The target was the cytotoxic translational repressor of a toxin-antitoxin stability system.

Target sequence: MNEVVYTRKAAKQLRRIQPVDSKAIRNECNKLTGMPNCSNVKALTNHEYQYRLRVGNFRVFFNFDGAICIVTIEEVKKRDERTY

Starting nanobody (VHH), numbered sequentially along the chain: QVQLVESGGGLVQAGDSLRVSCAGSGFIFSFKMMGWFRQAPGKEREFVASIIGRGRINYADSVRGRFTISRDNAESMMYLQMNSLKPEDTAVYYCAASHSVFYDYYDEEFYEYWGQGTQVTVSS

Computed backbone of the complex, before any changes:
């Protein structure tokens, strides 16, 4: 079971998001303790981050290190035509 | 409903020891980040200590070597053992918790649940 840790950047992005959405995002991120066996996760290619989790209109970008069992939440962004 | 309740505060002399406790209700394993903060009269609340994830512990520089944080998940308790107390340690001590782990464990904004506080007074 993996530990899910938020970077300062991701935490500040969550702070700018309405509380109800921020709570929903954190609830879905808690499920990433189950990586690599998680739903709503897409592996990214040609991207600075390894994975993307979909939560409603938001996308959570994260890295997973299976050797040390850590999921690092790197960014939380609202969906637009440039994000997956 | 999650509740945190501090206890064990009191009046002590400089050099004394005191242990404050934080009792949690609700799910004993739901908190992934817990900590102690304190607020002296007329000052902002400041970080004291944290216990995070699989047992990673952090202390503010002002208390390192004198204070020890610990956690008993079976009893839903967190403790702060305060040794070699100084008058500048006088404050209301708050326990705090979060269901998530943040790199900025010292920032009170990322703690979702707070106790009411327990007064610790250290006379010279």
């Amino acid at each position: 079971m993996n530990e899910v840790v938020y970077t300062r950047k991701a935490a500040k992005q969550l702070r700018r998001i309405q509380p109800v959405d921020s709570k929903a995002i954190r609830n879905e991120c808690n499920k990433l303790t189950g990586m690599p066996n998680c739903s709503n996760v897409k592996a990214l290619t040609n991207h600075e981050y390894q994975y993307r989790l979909r939560v409603g209109n938001f996308r959570v970008f994260f890295n997973f290190d299976g050797a040390i069992c850590i999921v690092t939440i790197e960014e939380v962004k609202k969906r637009d035509e440039r994000t997956y | 409903q999650v509740q945190l309740v501090e206890s064990g505060g009191g009046l002590v002399q400089a050099g004394d020891s005191l242990r404050v406790s934080c009792a949690g209700s609700g799910f004993i394993f739901s908190f992934k980040m817990m900590g102690w903060f304190r607020q002296a009269p007329g000052k902002e609340r400041e970080f004291v200590a944290s216990i995070i994830g699989r047992g990673r512990i952090n202390y503010a520089d002002s208390v390192r070597g004198r204070f020890t944080i610990s956690r008993d998940n079976a009893e839903s308790m967190m403790y702060l053992q305060m040794n070699s107390l100084k008058p500048e340690d006088t404050a209301v001590y708050y326990c705090a918790a979060s269901h998530s782990v943040f790199y900025d464990y010292y920032d009170e904004e990322f703690y979702e649940y707070w106790g009411q506080g327990t007064q610790v007074t250290v006379s010279s």

None of these binders was made or assayed, so every structure and outcome below is a computed prediction.

## Candidate 1: Asp104→Asn

When Asp104→Asn was introduced into the binder's CDR3, predicted binding weakened. The mutation removed a negative charge while keeping the side chain's size. Neither the candidate nor the parent sequence could be placed reliably on the target, so no contact explained the loss.

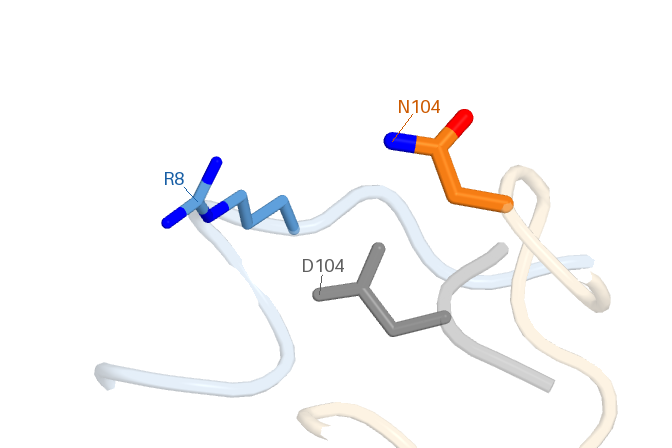
Asp104→Asn and target Arg8, with the old side chain in gray, the new one in orange and the target in blue. Each close-up shows one of several predicted models, with close polar atoms joined by dashes; some don't hold up in repeat predictions, and the text doesn't count them.

## Candidate 2: Ser100→Arg and Glu109→Val

With Ser100→Arg and Glu109→Val, the binder's modelled hold on the target loosened. Both mutations made CDR3 more positive, one adding a base and the other removing an acid. Their effects could not be separated, and the binding geometry remained uncertain.

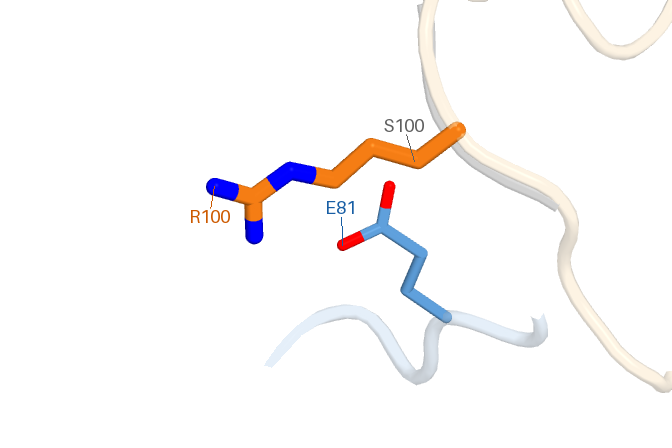
Ser100→Arg and target Glu81, with the old binder laid onto the new pose.

## Candidate 3: Phe102→Gly

The Phe102→Gly variant was expected to bind more weakly than the parent sequence. Glycine stripped an aromatic ring from CDR3 and allowed more backbone flexibility. Either could have been costly, but there was no dependable model of the complex to consult.

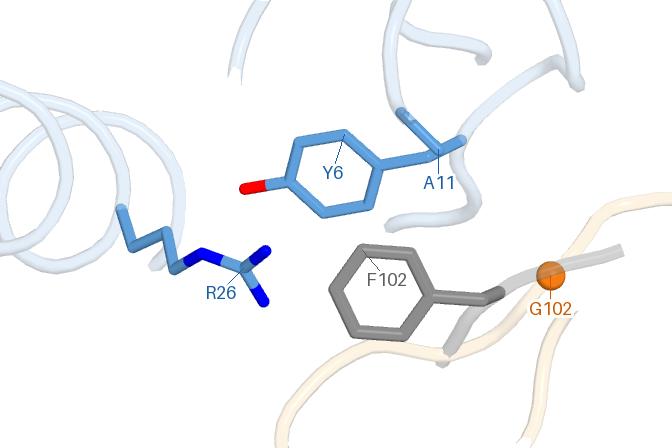
Phe102→Gly with target Tyr6, Ala11 and Arg26.

## Candidate 4: Asp104→Tyr

By prediction, the Asp104→Tyr variant bound less tightly than the parent sequence. A large ring served no better than a small amide in place of this acid, hinting that the charge mattered, although the interface was still undefined.

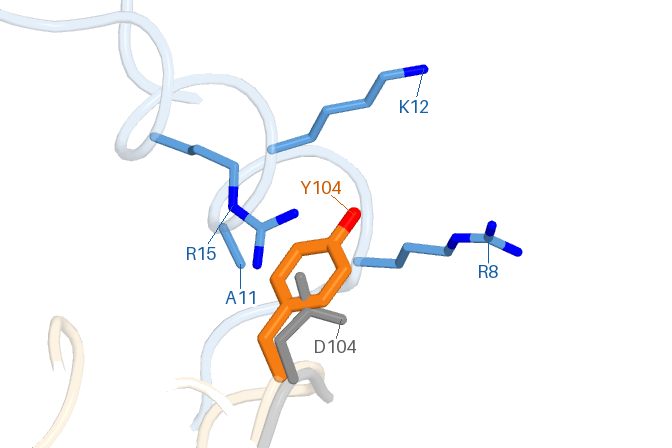
Asp104→Tyr with target Arg8, Ala11, Lys12 and Arg15, the old binder laid onto the new pose.

## Candidate 5: Phe110→Glu

Phe110→Glu was evaluated next, and the result was a looser predicted binder. It traded a hydrophobic CDR3 ring for a carboxylate. No trustworthy contacts were available, but added negative charge did not appear to be useful just anywhere in the loop.

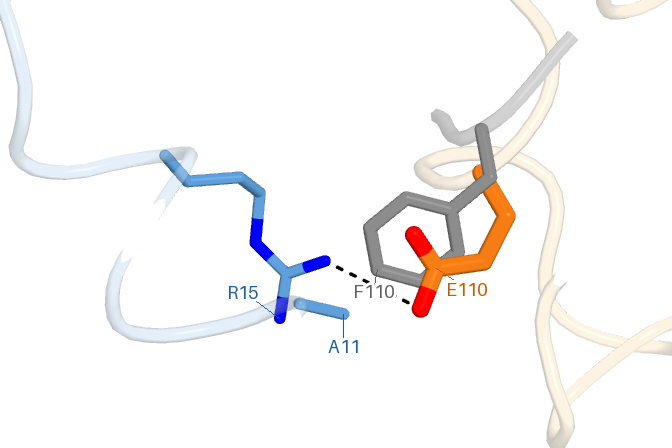
Phe110→Glu with target Ala11 and Arg15.

## Candidate 6: Tyr106→Asn

The Tyr106→Asn variant showed essentially unchanged computed binding. Shrinking this CDR3 aromatic to a small polar residue did not settle the binder's placement, and the parent sequence was kept.

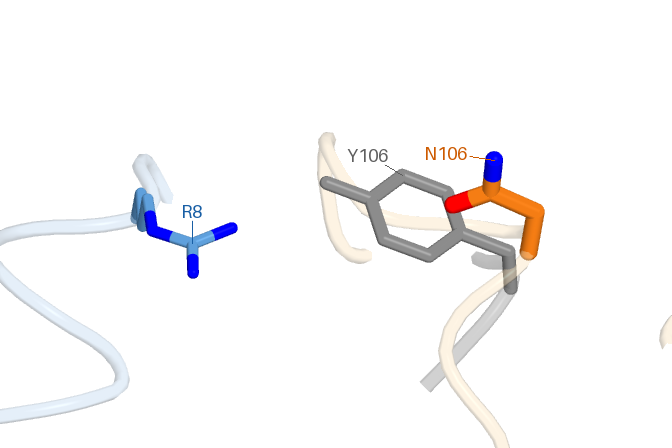
Tyr106→Asn with target Arg8.

## Candidate 7: Tyr106→Glu

When Tyr106→Glu was introduced, predicted binding stayed about the same, again without a clear binding mode. Ring, amide and acid fared alike, suggesting that this side chain contributed little in the starting sequence. The mutation was not retained.

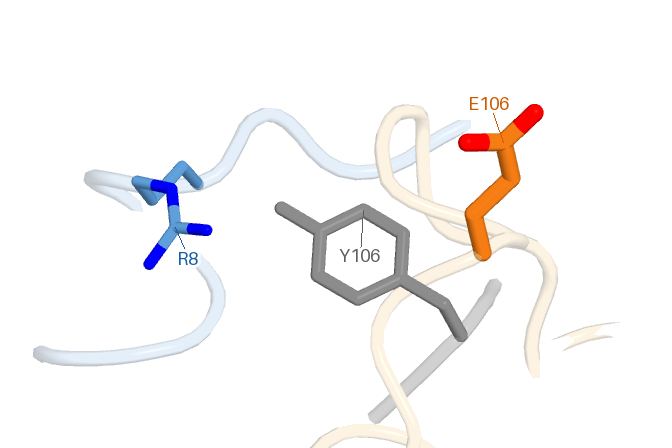
Tyr106→Glu with target Arg8.

## Candidate 8: Asp104→Gln

With Asp104→Gln, the modelled grip on the target slackened. The orientation remained unresolved, but all three neutral replacements for Asp104 had now fared worse, consistent with a need for its carboxylate.

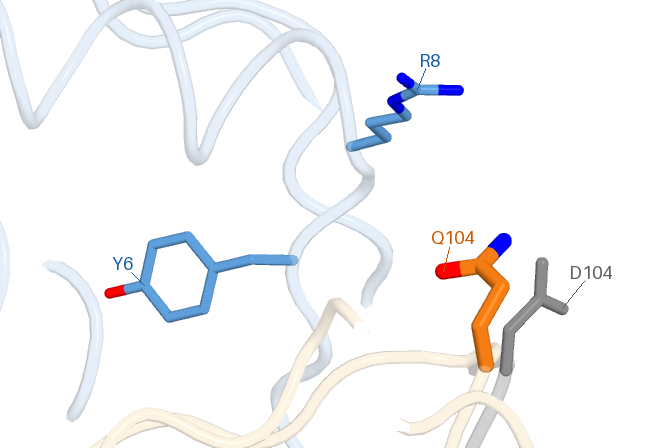
Asp104→Gln with target Tyr6 and Arg8, the old binder laid onto the new pose.

## Candidate 9: Ser100→Asp

The Ser100→Asp variant was expected to bind far more strongly than the parent sequence. Where serine had given no reliable arrangement, the complex was now well defined. The binder's Asp100, in CDR3, lay against Tyr6 on a target strand and formed a salt bridge with Arg26 on a target helix.

Serine can form hydrogen bonds, but it cannot offset an arginine's charge. The new ion pair plausibly anchored the loop so that its neighbors could engage the target too. This candidate became the parent sequence.

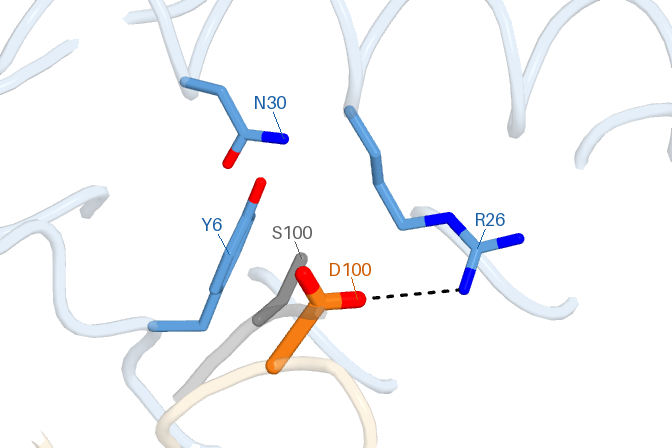
Ser100→Asp with target Tyr6, Arg26 and Asn30.

## Candidate 10: Phe102→Thr and Tyr103→Glu

According to the prediction, the variant carrying Phe102→Thr and Tyr103→Glu bound less tightly than the parent sequence. The binder's Phe102 had rested on target Tyr6 and Ala11, whereas the smaller threonine only grazed those residues and Val5. Glu103 kept the main-chain hydrogen bond that Tyr103 had made with target Tyr6 and added packing against Thr7. Elsewhere, binder Phe110 came to rest on target Lys12.

Losing the ring's hydrophobic contact seemed the likelier cause, though the paired mutations left that unproven. Neither was kept.

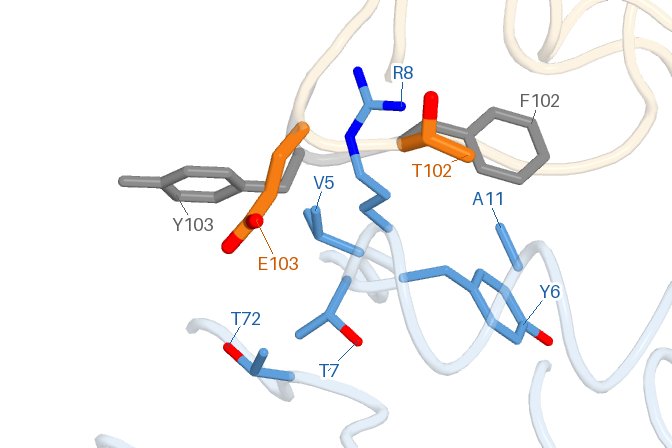
Tyr103→Glu and Phe102→Thr with target Val5, Tyr6, Thr7, Arg8, Ala11 and Thr72.

## Candidate 11: Tyr103→Arg

Evaluated on its own, Tyr103→Arg gave a tighter predicted binder. Arginine preserved the backbone hydrogen bond to target Tyr6, packed against Thr7 and reached Glu74 to form a salt bridge. Binder Glu109 meanwhile lost a backbone hydrogen bond with target Arg15.

A long, flexible side chain may have fitted along Thr7 better than the ring had, though the share owed to the salt bridge was unclear. Arg103 was carried forward.

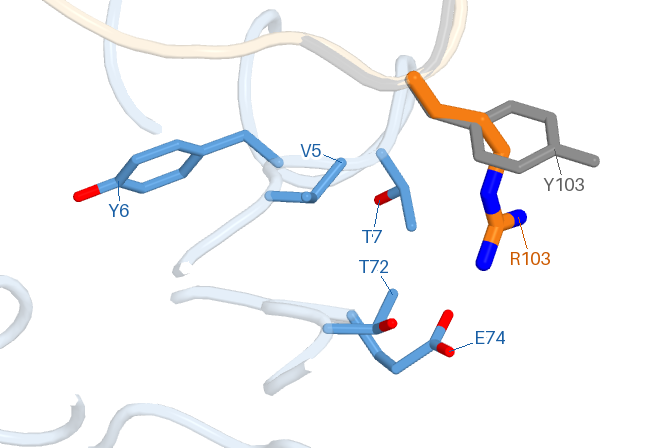
Tyr103→Arg with target Val5, Tyr6, Thr7, Thr72 and Glu74.

## Candidate 12: Asp100→Leu and Val101→Tyr

The variant with Asp100→Leu and Val101→Tyr showed reduced computed binding. Leu100 packed on target Tyr6 and Arg26 but could not reproduce the salt bridge. Tyr101 retained valine's contact with target Val5 and its backbone hydrogen bond to Tyr6, and also reached Glu3.

The other loops changed partners as well. In CDR2, binder Arg54 gained packing and a backbone hydrogen bond with target Glu3, while Arg56 lost its salt bridge to that residue. In CDR1, Lys32 lost its hydrogen bond to target Asn30. The extra packing apparently did not repay the lost polar contacts, though neither mutation could be blamed alone. Both were discarded.

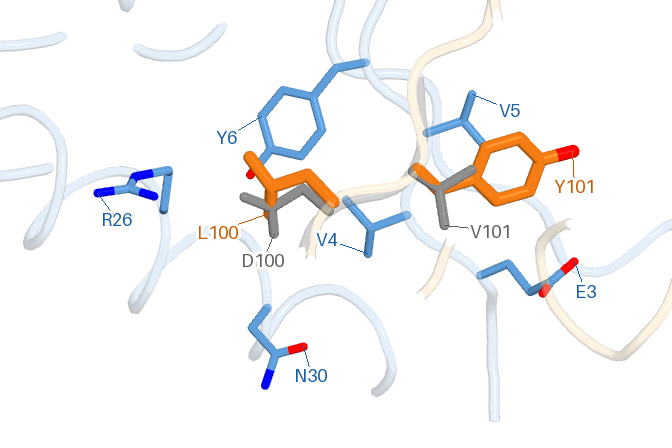
Val101→Tyr and Asp100→Leu with target Glu3, Val4, Val5, Tyr6, Arg26 and Asn30.

## Candidate 13: Arg103→Glu

When Arg103→Glu was introduced, predicted binding was essentially unchanged. The charge reversal removed the salt bridge to target Glu74 but preserved the Tyr6 backbone bond and the Thr7 packing. Binder Glu109 gained a salt bridge with target Lys12.

Either that gain compensated, or the Glu74 pairing had mattered little. Tolerance of Glu103 also pointed toward Thr102 as the liability in candidate 10. The parent sequence kept Arg103.

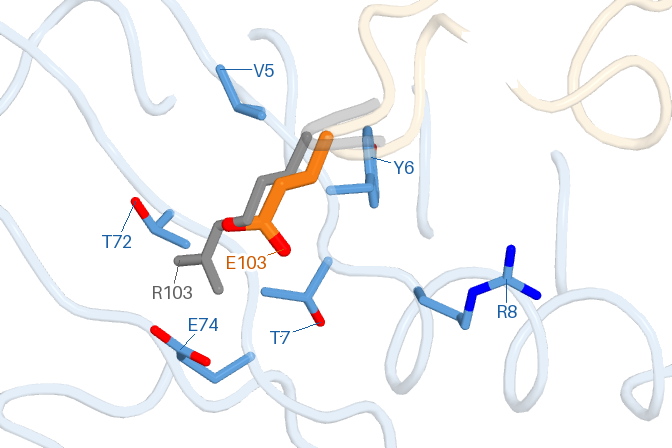
Arg103→Glu with target Val5, Tyr6, Thr7, Arg8, Thr72 and Glu74.

## Candidate 14: Phe102→Tyr

With Phe102→Tyr, the binder's modelled hold tightened. The ring still sat on target Tyr6 and Ala11, and its added hydroxyl allowed a hydrogen bond to Arg26. Binder Glu112 lost its salt bridge with that same arginine.

Tyrosine seemed suited to a hydrophobic patch with a polar rim, keeping the bulk that glycine and threonine lacked while adding a polar contact. Tyr102 joined the parent sequence.

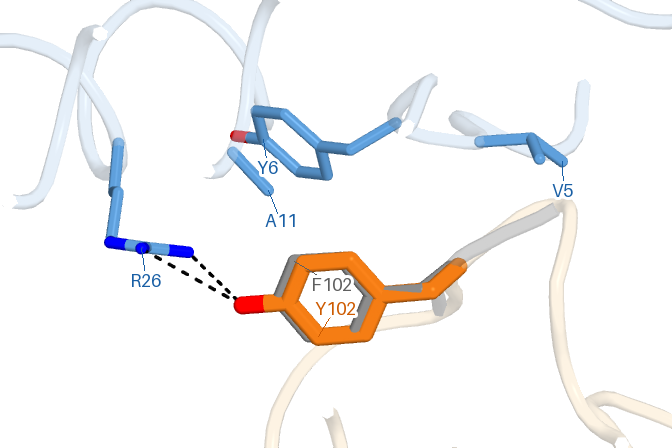
Phe102→Tyr with target Val5, Tyr6, Ala11 and Arg26.

## Candidate 15: Asp104→Glu

The Asp104→Glu variant was expected to bind far more weakly than the parent sequence. The binder's Asp104 had formed a salt bridge with target Arg8. Glutamate instead packed against that residue and hydrogen-bonded to its backbone.

One extra methylene apparently put the carboxylate out of position. Together with the neutral replacements, this suggested that both charge and length mattered, and Asp104 stayed.

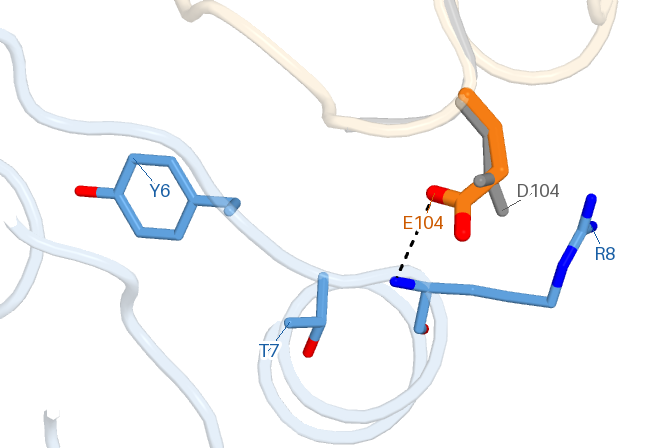
Asp104→Glu with target Tyr6, Thr7 and Arg8.

## Candidate 16: Phe29→Ser and Val101→Ile

With both Phe29→Ser and Val101→Ile, the variant was predicted to bind more tightly than the parent sequence. Binder position 29, in CDR1, made no lasting target contact before or after. Ile101 kept the Val5 packing and Tyr6 backbone bond, and its extra carbon extended the packing to target Glu3. Binder Arg54 gained a backbone hydrogen bond with Glu3, while Glu109 stopped packing on target Arg15.

Isoleucine, β-branched like valine, plausibly covered more of the target strand while preserving an extended backbone. An indirect effect of Ser29 could not be excluded, and both mutations were carried forward.

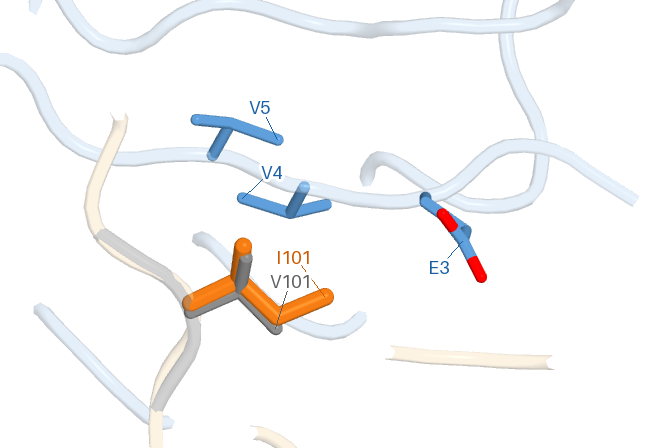
Val101→Ile with target Glu3, Val4 and Val5.

## Candidate 17: Asp107→Trp

Asp107→Trp, on evaluation, yielded a looser predicted binder. This CDR3 aspartate had formed a salt bridge with target Arg8, against which tryptophan merely packed. Binder Asp104 also lost its packing and salt bridge with Arg8, and Glu109 lost its salt bridge with target Arg15.

The bulky, neutral ring seemed to disrupt a whole network of charge pairs, and the mutation was dropped.

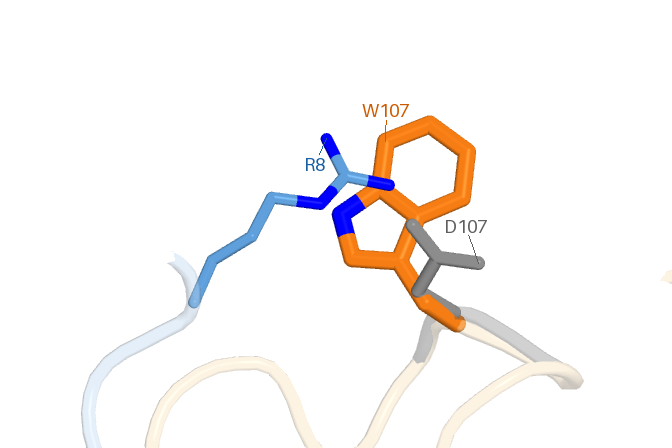
Asp107→Trp with target Arg8.

## The resulting design and the target's preferences

Candidate 16 was the best overall, combining Phe29→Ser, Ser100→Asp, Val101→Ile, Phe102→Tyr and Tyr103→Arg. It had a confidently modelled interface and far better predicted binding than the starting nanobody.

Final sequence: QVQLVESGGGLVQAGDSLRVSCAGSGFISSFKMMGWFRQAPGKEREFVASIIGRGRINYADSVRGRFTISRDNAESMMYLQMNSLKPEDTAVYYCAASHDIYRDYYDEEFYEYWGQGTQVTVSS

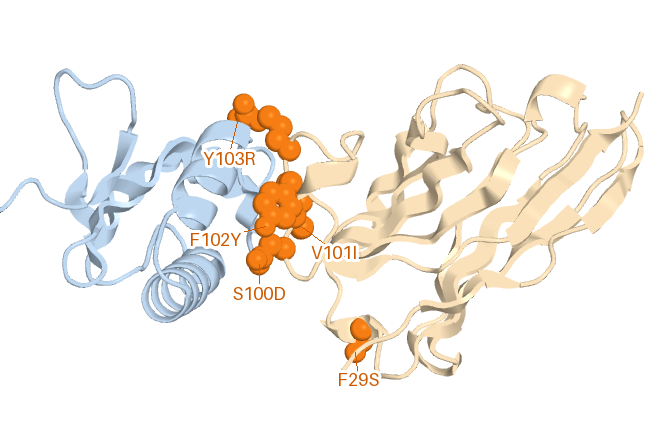
The whole final complex, with the target in pale blue, the binder in pale orange and side chains that differ from the start as orange spheres.

The predictions favored a CDR3 running along the target's Glu3–Tyr6 strand, with binder residues 101 and 103 bonded to the Tyr6 backbone. They favored aspartate at binder position 100 to meet target Arg26, isoleucine at 101 (tested only alongside Ser29) and tyrosine at 102 over target Tyr6 and Ala11. Position 103 accepted a long side chain of either charge against target Thr7, and its Glu74 salt bridge was absent from the final model.

The target's basic helix called for acids: binder Asp104 and Asp107 paired with Arg8, and Glu109 with Arg8, Lys12 and Arg15. Binder Phe110 supplied hydrophobic packing on Arg8 and Ala11. Outside CDR3, binder Lys32 bonded to target Asn30, Arg54 to Met1 and Glu3, and Arg56 to Glu3.

The predictions argued against shrinking the ring at binder position 102, putting an acid at 110, or trading the acids that faced the target's arginines for neutral bulk. At position 104, they disfavored even the small step from aspartate to glutamate.